The target is a DUF721 domain-containing protein from a Saprospiraceae bacterium.

Target sequence: MRKSNDQTLKDVLKEFVEQKKFKTRLSAKKLEALWHELFGALAGQYTEKVVYYNEIMTVHLSSSSLRKELMLNKPLILTQLNSRLKDQQVRDIEFR

Starting nanobody, numbered sequentially along the chain: EVQLVESGGGLVQAGGSLRLSCVASGISLANSINAWYRQPPGNERDWVATIFGSFTAYADSVKGRFTVSRDNAKNTLYLQMNSLEPEDTATYYCWDFLSGIWGQGTLVTVSS

Predicted complex (target, then binder):
Amino acid sequence: MRKSNDQTLKDVLKEFVEQKKFKTRLSAKKLEALWHELFGALAGQYTEKVVYYNEIMTVHLSSSSLRKELMLNKPLILTQLNSRLKDQQVRDIEFR
Amino acid sequence: EVQLVESGGGLVQAGGSLRLSCVASGISLANSINAWYRQPPGNERDWVATIFGSFTAYADSVKGRFTVSRDNAKNTLYLQMNSLEPEDTATYYCWDFLSGIWGQGTLVTVSS
């Protein structure tokens, strides 16, 4: 009986971890699509990838000068990004 | 009211030059991202150039021939177009990121 409860708890915890990983990947795809919607062809030309982890969105860029300008304007970019989201808020955005 | 108004379009011969202007009212361009797009007859709207602070970027088809600039004191975005080709014929639109607003466009026709 206790052995059965321990295995059930381990299974629930494993399922929770796998669902969290899936939700994180799904959120990254949604955020990447939003990034391209906001910046259009500029994003298409310079964005290498978008990742999302622990409420931080990271945008990898192929231009150091674009990265610098985006970093200087992070509050503006974050506000525009979050204004398009309904059930989720990005806490911070990083440009690498 | 927030408005972007393009001007400077017209008919020009191949190899010629034009300067487009986009005057903003009701918003400041100074800390925004601004872009030029163009729509060739019967085609989709294509990105041309972007300016954002000191950063500028260009579509490959116009690189080296077009220059985007901004005069923050006049609240005006510019596109200097040199060595124009018939393929540059399009309606040119300016765009502002902060407001999400487009201008109504200015027609550029480049003849052979």

All structures and binding effects described here are predicted by computer, and none is measured in a laboratory.

The first mutant is Ser54Asn/Tyr58Trp, both in the binder's CDR2 loop. Ser54 hydrogen-bonds to the target's Glu69 through its side chain and backbone, while Tyr58 grazes the target's Gln45. Our model estimates that the pair leaves binding about the same, so the parent sequence, the best design so far, stays. Asn54 keeps only the backbone bond, and Trp58 still just brushes Gln45. The serine's side-chain bond may be dispensable.

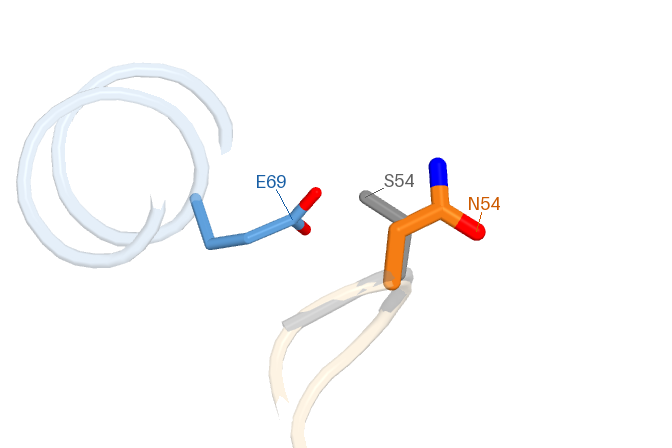
Ser54Asn beside the target's Glu69, with the old side chain in gray, the new one in orange and target residues in blue. These views use one predicted model apiece and draw its polar contacts as dashes; the description keeps to bonds found in a majority of the models.

Ile33Thr/Phe97Tyr changes CDR1 and CDR3. Ile33 rests on the target's Phe39, and Phe97 lies against its Leu38, Phe39, Ile77 and Gln80. This variant is expected to keep roughly the parent's affinity and is not carried forward. Thr33 makes only light contact. Tyr97 stays on Leu38 and Phe39 but trades Ile77 and Gln80 for Gly40 and a hydrogen bond to the target's Ala41 backbone. In the shifted pose, gains and losses seem to cancel.

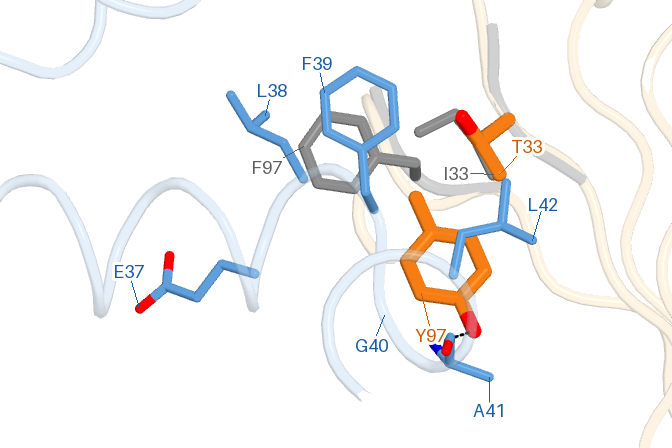
Phe97Tyr and Ile33Thr near target residues Glu37 to Leu42, with the old binder laid onto the new pose.

Ile33Asn/Gly100Arg replaces the same isoleucine on the target's Phe39, along with a CDR3 glycine that has no steady contact. Due to these substitutions, the predicted interaction is reinforced, and the mutant becomes the parent sequence. Asn33 only skims the target's Leu38, Phe39 and Leu42. Arg100 lies against the target's Arg84, adding contact but bringing positive charges together. These contacts do not readily explain the gain.

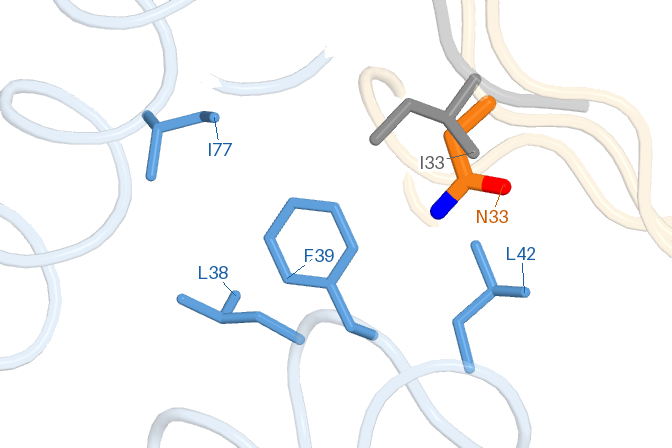
Ile33Asn with the target's Leu38, Phe39, Leu42 and Ile77.

Next is Asn31Leu/Phe97Asp. Asn31, in CDR1, brushes the target's Asn73, and Phe97 now sits on its Leu38 and Phe39. This mutant is predicted to bind more loosely, and the parent stays. The model cannot place it reliably, so there are no new contacts to read. A polar group leaves CDR1 and a charge replaces a ring in CDR3, and either change, or their combination, could be responsible.

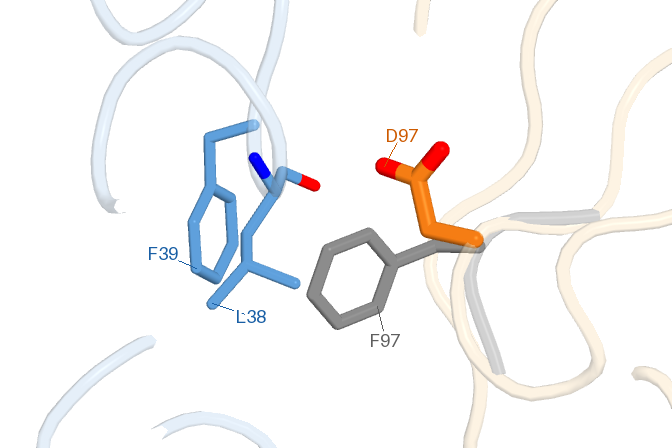
Phe97Asp near the target's Leu38 and Phe39, with the variant laid onto the earlier design's pose.

Asn33Gly/Tyr58Gly removes side chains that lightly touch the target, Asn33 at Leu38, Phe39 and Leu42, and Tyr58 at Gln45. The model suggests that this leaves affinity far lower than before, and the mutant is dropped. No dependable pose emerges. Such faint contacts hardly account for the loss, but glycine frees the backbone, so the binding loops may hold their shape less well.

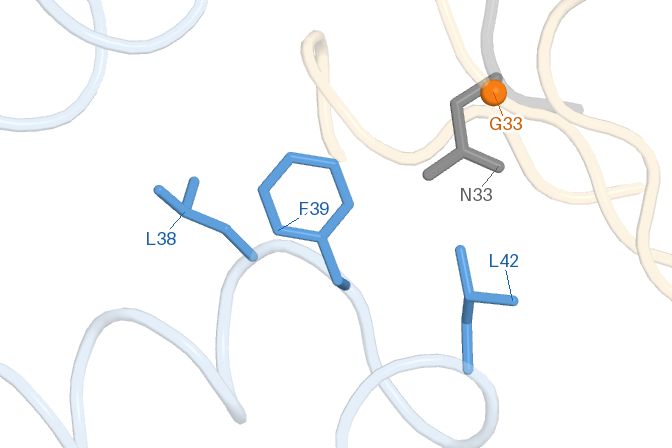
Asn33Gly with the target's Leu38, Phe39 and Leu42.

Phe52Tyr/Gly53His/Tyr58Glu reworks CDR2. Phe52 nestles among the target's Phe39, Leu66, Glu69, Leu70 and Asn73, while Gly53 grazes Glu69 and Tyr58 grazes Gln45. Compared with the parent sequence, the mutant produces looser predicted binding and is set aside. Tyr52 hydrogen-bonds to Asn73, His53 bonds to Glu69 and Asn73, and Glu58 finds no steady partner. Meanwhile the binder's Ser54 loses its backbone bond to Glu69, and its Phe97 leaves Phe39. The new polar contacts may not repay the ones they disturb.

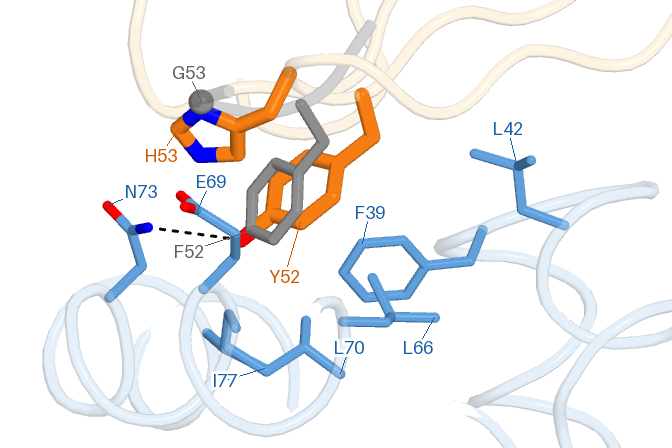
Phe52Tyr and Gly53His among the target's Phe39, Leu66, Glu69, Leu70 and Asn73.

Ser54Arg/Arg100Tyr alters the serine bonded to the target's Glu69 and the arginine beside its Arg84. Our model estimates that the pair diminishes binding, so the parent is kept. Tyr100 touches the target's Glu37 and hydrogen-bonds to Arg84, which looks favorable. Arg54, however, only grazes Glu69 and forms no salt bridge despite their opposite charges. Losing the backbone bond, which Asn54 preserved, is one plausible cost.

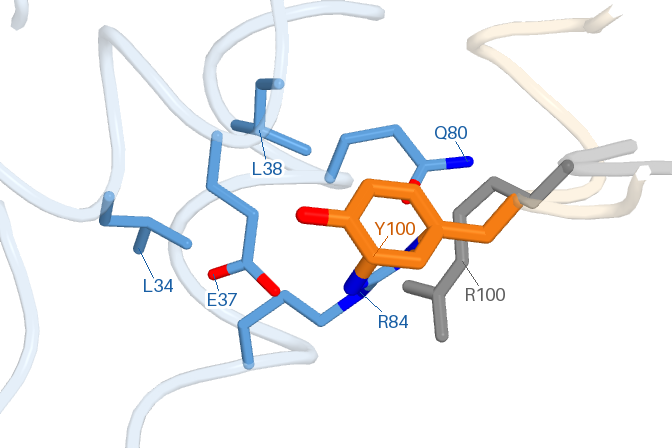
Arg100Tyr with the target's Glu37, Leu38, Gln80 and Arg84.

In Ala57Leu/Phe97Tyr/Ser99Ala, the CDR2 alanine being replaced skims the target's Leu42, Gln45 and Tyr46. Phe97 sits on Leu38 and Phe39, and Ser99 in CDR3 has no steady contact. The variant should, by prediction, keep about the same affinity, and the parent stays. Leu57 settles against the target's Ala41, Leu42 and Gln45, Tyr97 exchanges Phe39 for Gly40, and Ala99 remains unengaged. There seems to be room at position 57, though filling it brings no net gain here.

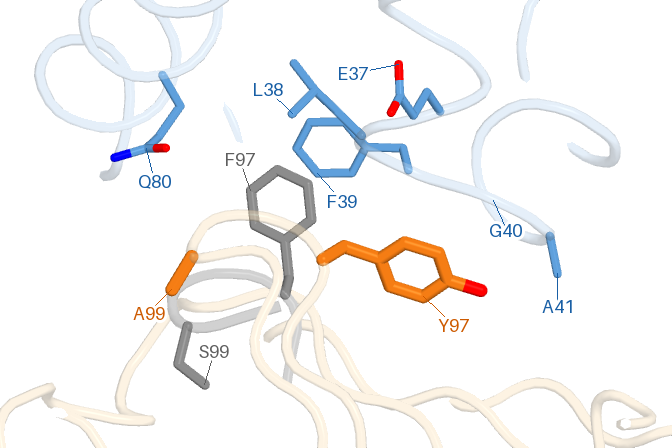
Phe97Tyr and Ser99Ala near the target's Leu38, Phe39, Gly40 and Gln80.

Tyr58Arg/Arg100His replaces the tyrosine that brushes the target's Gln45 and the arginine against its Arg84. Due to this pair, the modelled interaction is undermined, and neither substitution is kept. Arg58 still grazes Gln45, while His100 touches Arg84 and hydrogen-bonds to it. The contacts do not explain the loss. As with Tyr100, removing the like charge and bonding to Arg84 is not enough to improve the mutant.

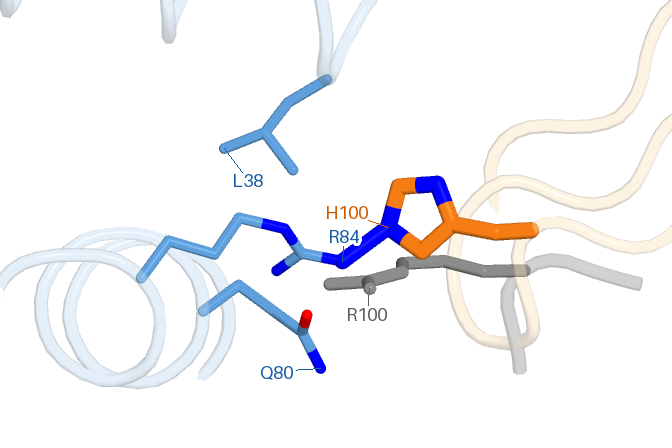
Arg100His with the target's Leu38, Gln80 and Arg84.

Thr50Ile/Phe52Trp/Tyr58Gln returns to CDR2. Thr50 touches the target's Leu42, Phe52 occupies its site between Phe39, Leu70 and their neighbors, and Tyr58 skims Gln45. This mutant is computed to bind far more loosely and is discarded. Its pose is too uncertain to interpret. Isoleucine and tryptophan both add bulk where the binder already meets the target, so crowding is possible, although no substitution is tested alone.

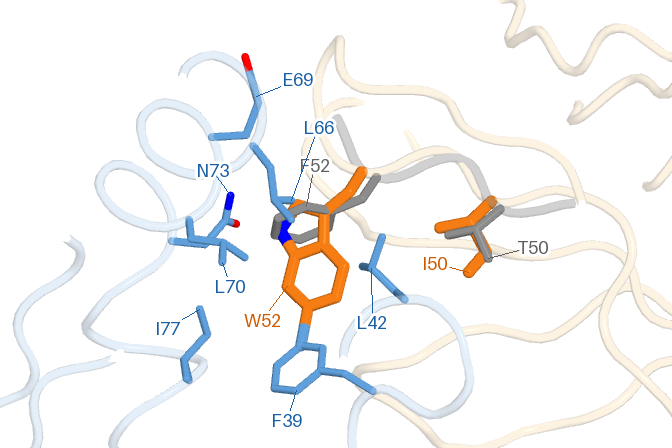
Phe52Trp and Thr50Ile near the target's Phe39, Leu42, Leu66, Leu70 and Asn73.

Asn34Thr/Phe97Asp pairs a CDR1 position that has no steady contact with the ring on the target's Leu38 and Phe39. The model suggests that affinity is higher than before, making this the new parent sequence. Thr34 stays off the target, and Asp97 only skims it from Glu37 to Gly40. The binder's Asn33, though, now rests on Phe39 and hydrogen-bonds to its backbone, while Phe52 gains the target's Leu42 and Arg100 leaves Arg84.

The benefit may therefore come from the loops reseating. Since Phe97Asp also appeared with Asn31Leu, that earlier loss may reflect Leu31, or Asp97 may need Thr34 to be tolerated.

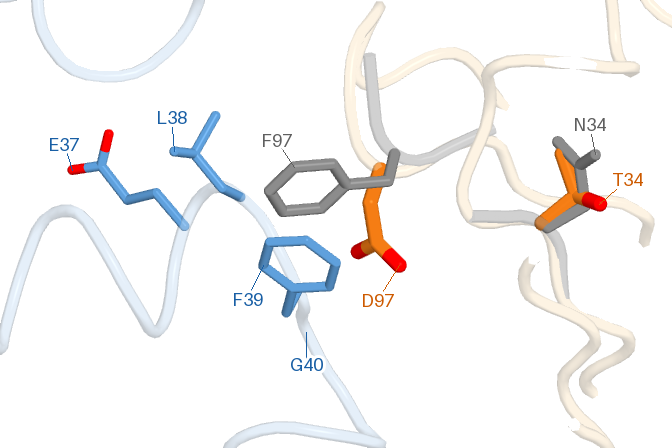
Phe97Asp and Asn34Thr near target residues Glu37 to Gly40, with the old binder laid onto the new pose.

Asn33Ser/Leu98Phe/Arg100Leu changes the asparagine bonded to the target's Phe39, a CDR3 leucine against its Gln80, and the arginine that now just brushes its Glu37. Compared with the parent sequence, the mutant produces much tighter predicted binding, and all three substitutions are carried forward. Phe98 spreads across the target's Leu38, Phe39, Leu76 and Gln80, and its backbone hydrogen-bonds to Arg84. Ser33 gives up the hydrogen bond but stays on Phe39, Leu100 rests against Glu37, and the binder's Phe52 trades Leu42 for Ile77.

A broad ring covering the hydrophobic surface that Phe97 once touched is an appealing explanation, but the credit belongs to the substitutions together.

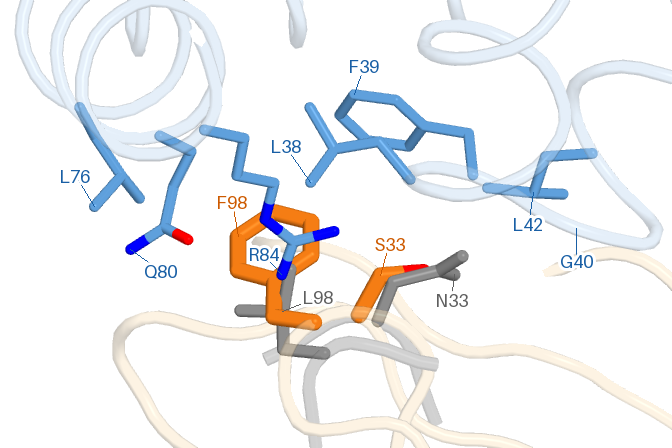
Leu98Phe and Asn33Ser with the target's Leu38, Phe39, Leu76, Gln80 and Arg84.

Phe52Ile/Ser54Asn replaces the ring now held by the target's Phe39, Glu69, Leu70, Asn73 and Ile77, plus the serine bonded to Glu69. Our model estimates that this sharply diminishes binding, so the parent stands. Ile52 makes only glancing contacts, while Asn54 keeps the backbone bond. Elsewhere, the binder's Asn31 leaves Leu76, Ser33 leaves Phe39, and Phe98 loses its bond to Arg84. Because Ser54Asn was tolerated in an earlier mutant, suspicion falls on isoleucine, which probably cannot fill the ring's space.

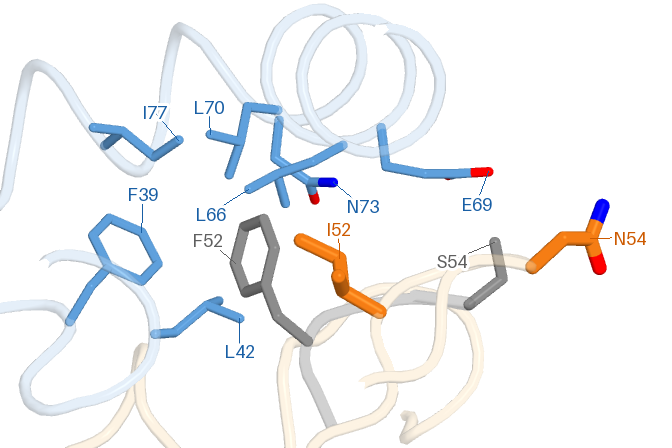
Phe52Ile and Ser54Asn near the target's Phe39, Leu66, Glu69, Leu70, Asn73 and Ile77.

Thr50Phe/Phe98Val swaps the threonine on the target's Leu42 and the ring spanning its Leu38, Phe39, Leu76 and Gln80. The variant is expected to lose a great deal of affinity and is not kept. The model settles on no trustworthy arrangement. Valine is probably too short to cover the same patch, and phenylalanine may be too large for position 50.

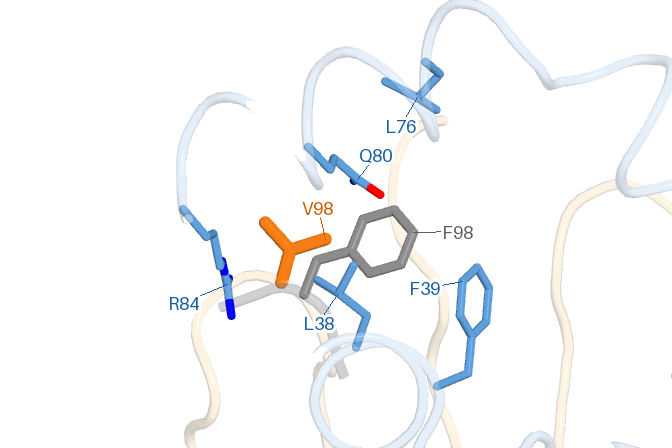
Phe98Val with the target's Leu38, Phe39, Leu76, Gln80 and Arg84.

Thr50Tyr/Gly53Asn/Phe55Leu lies wholly in CDR2. Thr50 touches the target's Leu42, Gly53 skims Glu69, and Phe55 lies across Leu42, Tyr46, Ser65, Leu66 and Glu69. Due to these substitutions, the predicted interaction is severely undermined, and the parent stays. No reliable pose is available. Extra bulk at position 50 is again a suspect, but so are the loss of a flexible glycine and of a broad aromatic contact.

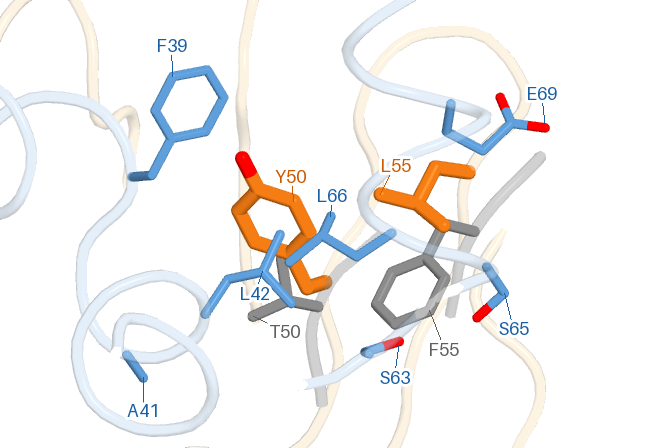
Phe55Leu and Thr50Tyr near the target's Leu42, Ser65, Leu66 and Glu69.

Phe52Asn/Phe98Val replaces the rings that meet the target's Phe39, one also reaching Leu70 and Ile77, the other Leu38 and Leu76. This mutant is predicted to bind far more loosely and is rejected. It cannot be positioned with confidence. A small polar residue and a short branched one would likely leave much of this hydrophobic surface uncovered.

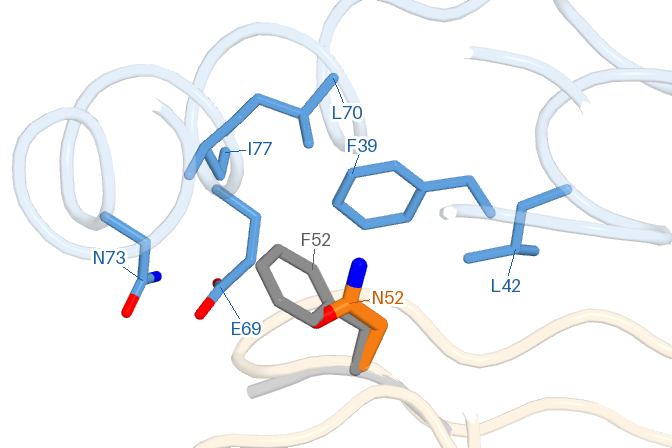
Phe52Asn near the target's Phe39, Leu70, Asn73 and Ile77, with the variant laid onto the earlier design's pose.

The best design overall is thus the Asn33Ser/Leu98Phe/Arg100Leu mutant, which differs from the start by Ile33Ser/Asn34Thr/Phe97Asp/Leu98Phe/Gly100Leu. Its interface is modelled confidently, and its predicted binding is far stronger than the starting nanobody's.

Final sequence: EVQLVESGGGLVQAGGSLRLSCVASGISLANSSTAWYRQPPGNERDWVATIFGSFTAYADSVKGRFTVSRDNAKNTLYLQMNSLEPEDTATYYCWDDFSLIWGQGTLVTVSS

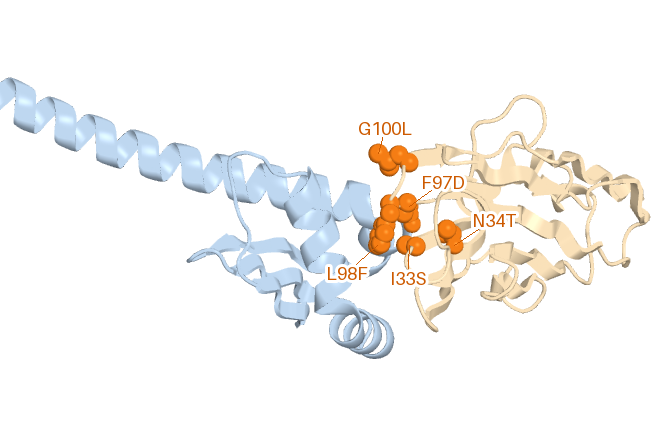
The whole final complex, with the target in pale blue, the binder in pale orange and side chains that differ from the start as orange spheres.

The predictions favor a binder that covers this target's largely hydrophobic helical surface with phenylalanines. Phe52 fits among the target's Phe39, Leu70 and Ile77, Phe55 lies over Leu42, Tyr46 and Leu66, and Phe98 covers Leu38, Phe39 and Leu76. Around them, the favored design has a compact Thr50 on Leu42, a small Ser33 on Phe39 and Leu100 against Glu37. Backbone hydrogen bonds run from binder position 54 to Glu69 and from 98 to Arg84. Position 97 need not be aromatic, at least alongside Thr34.

The predictions argue against replacing Phe52, shrinking Phe55 or Phe98, enlarging Thr50 or Gly53, and putting glycines at 33 and 58, though each warning rests on mutants with several substitutions. Mutants that added side-chain hydrogen bonds to the target's Asn73, Glu69 or Arg84 also fared worse, so close hydrophobic fit appears to be the better guide here.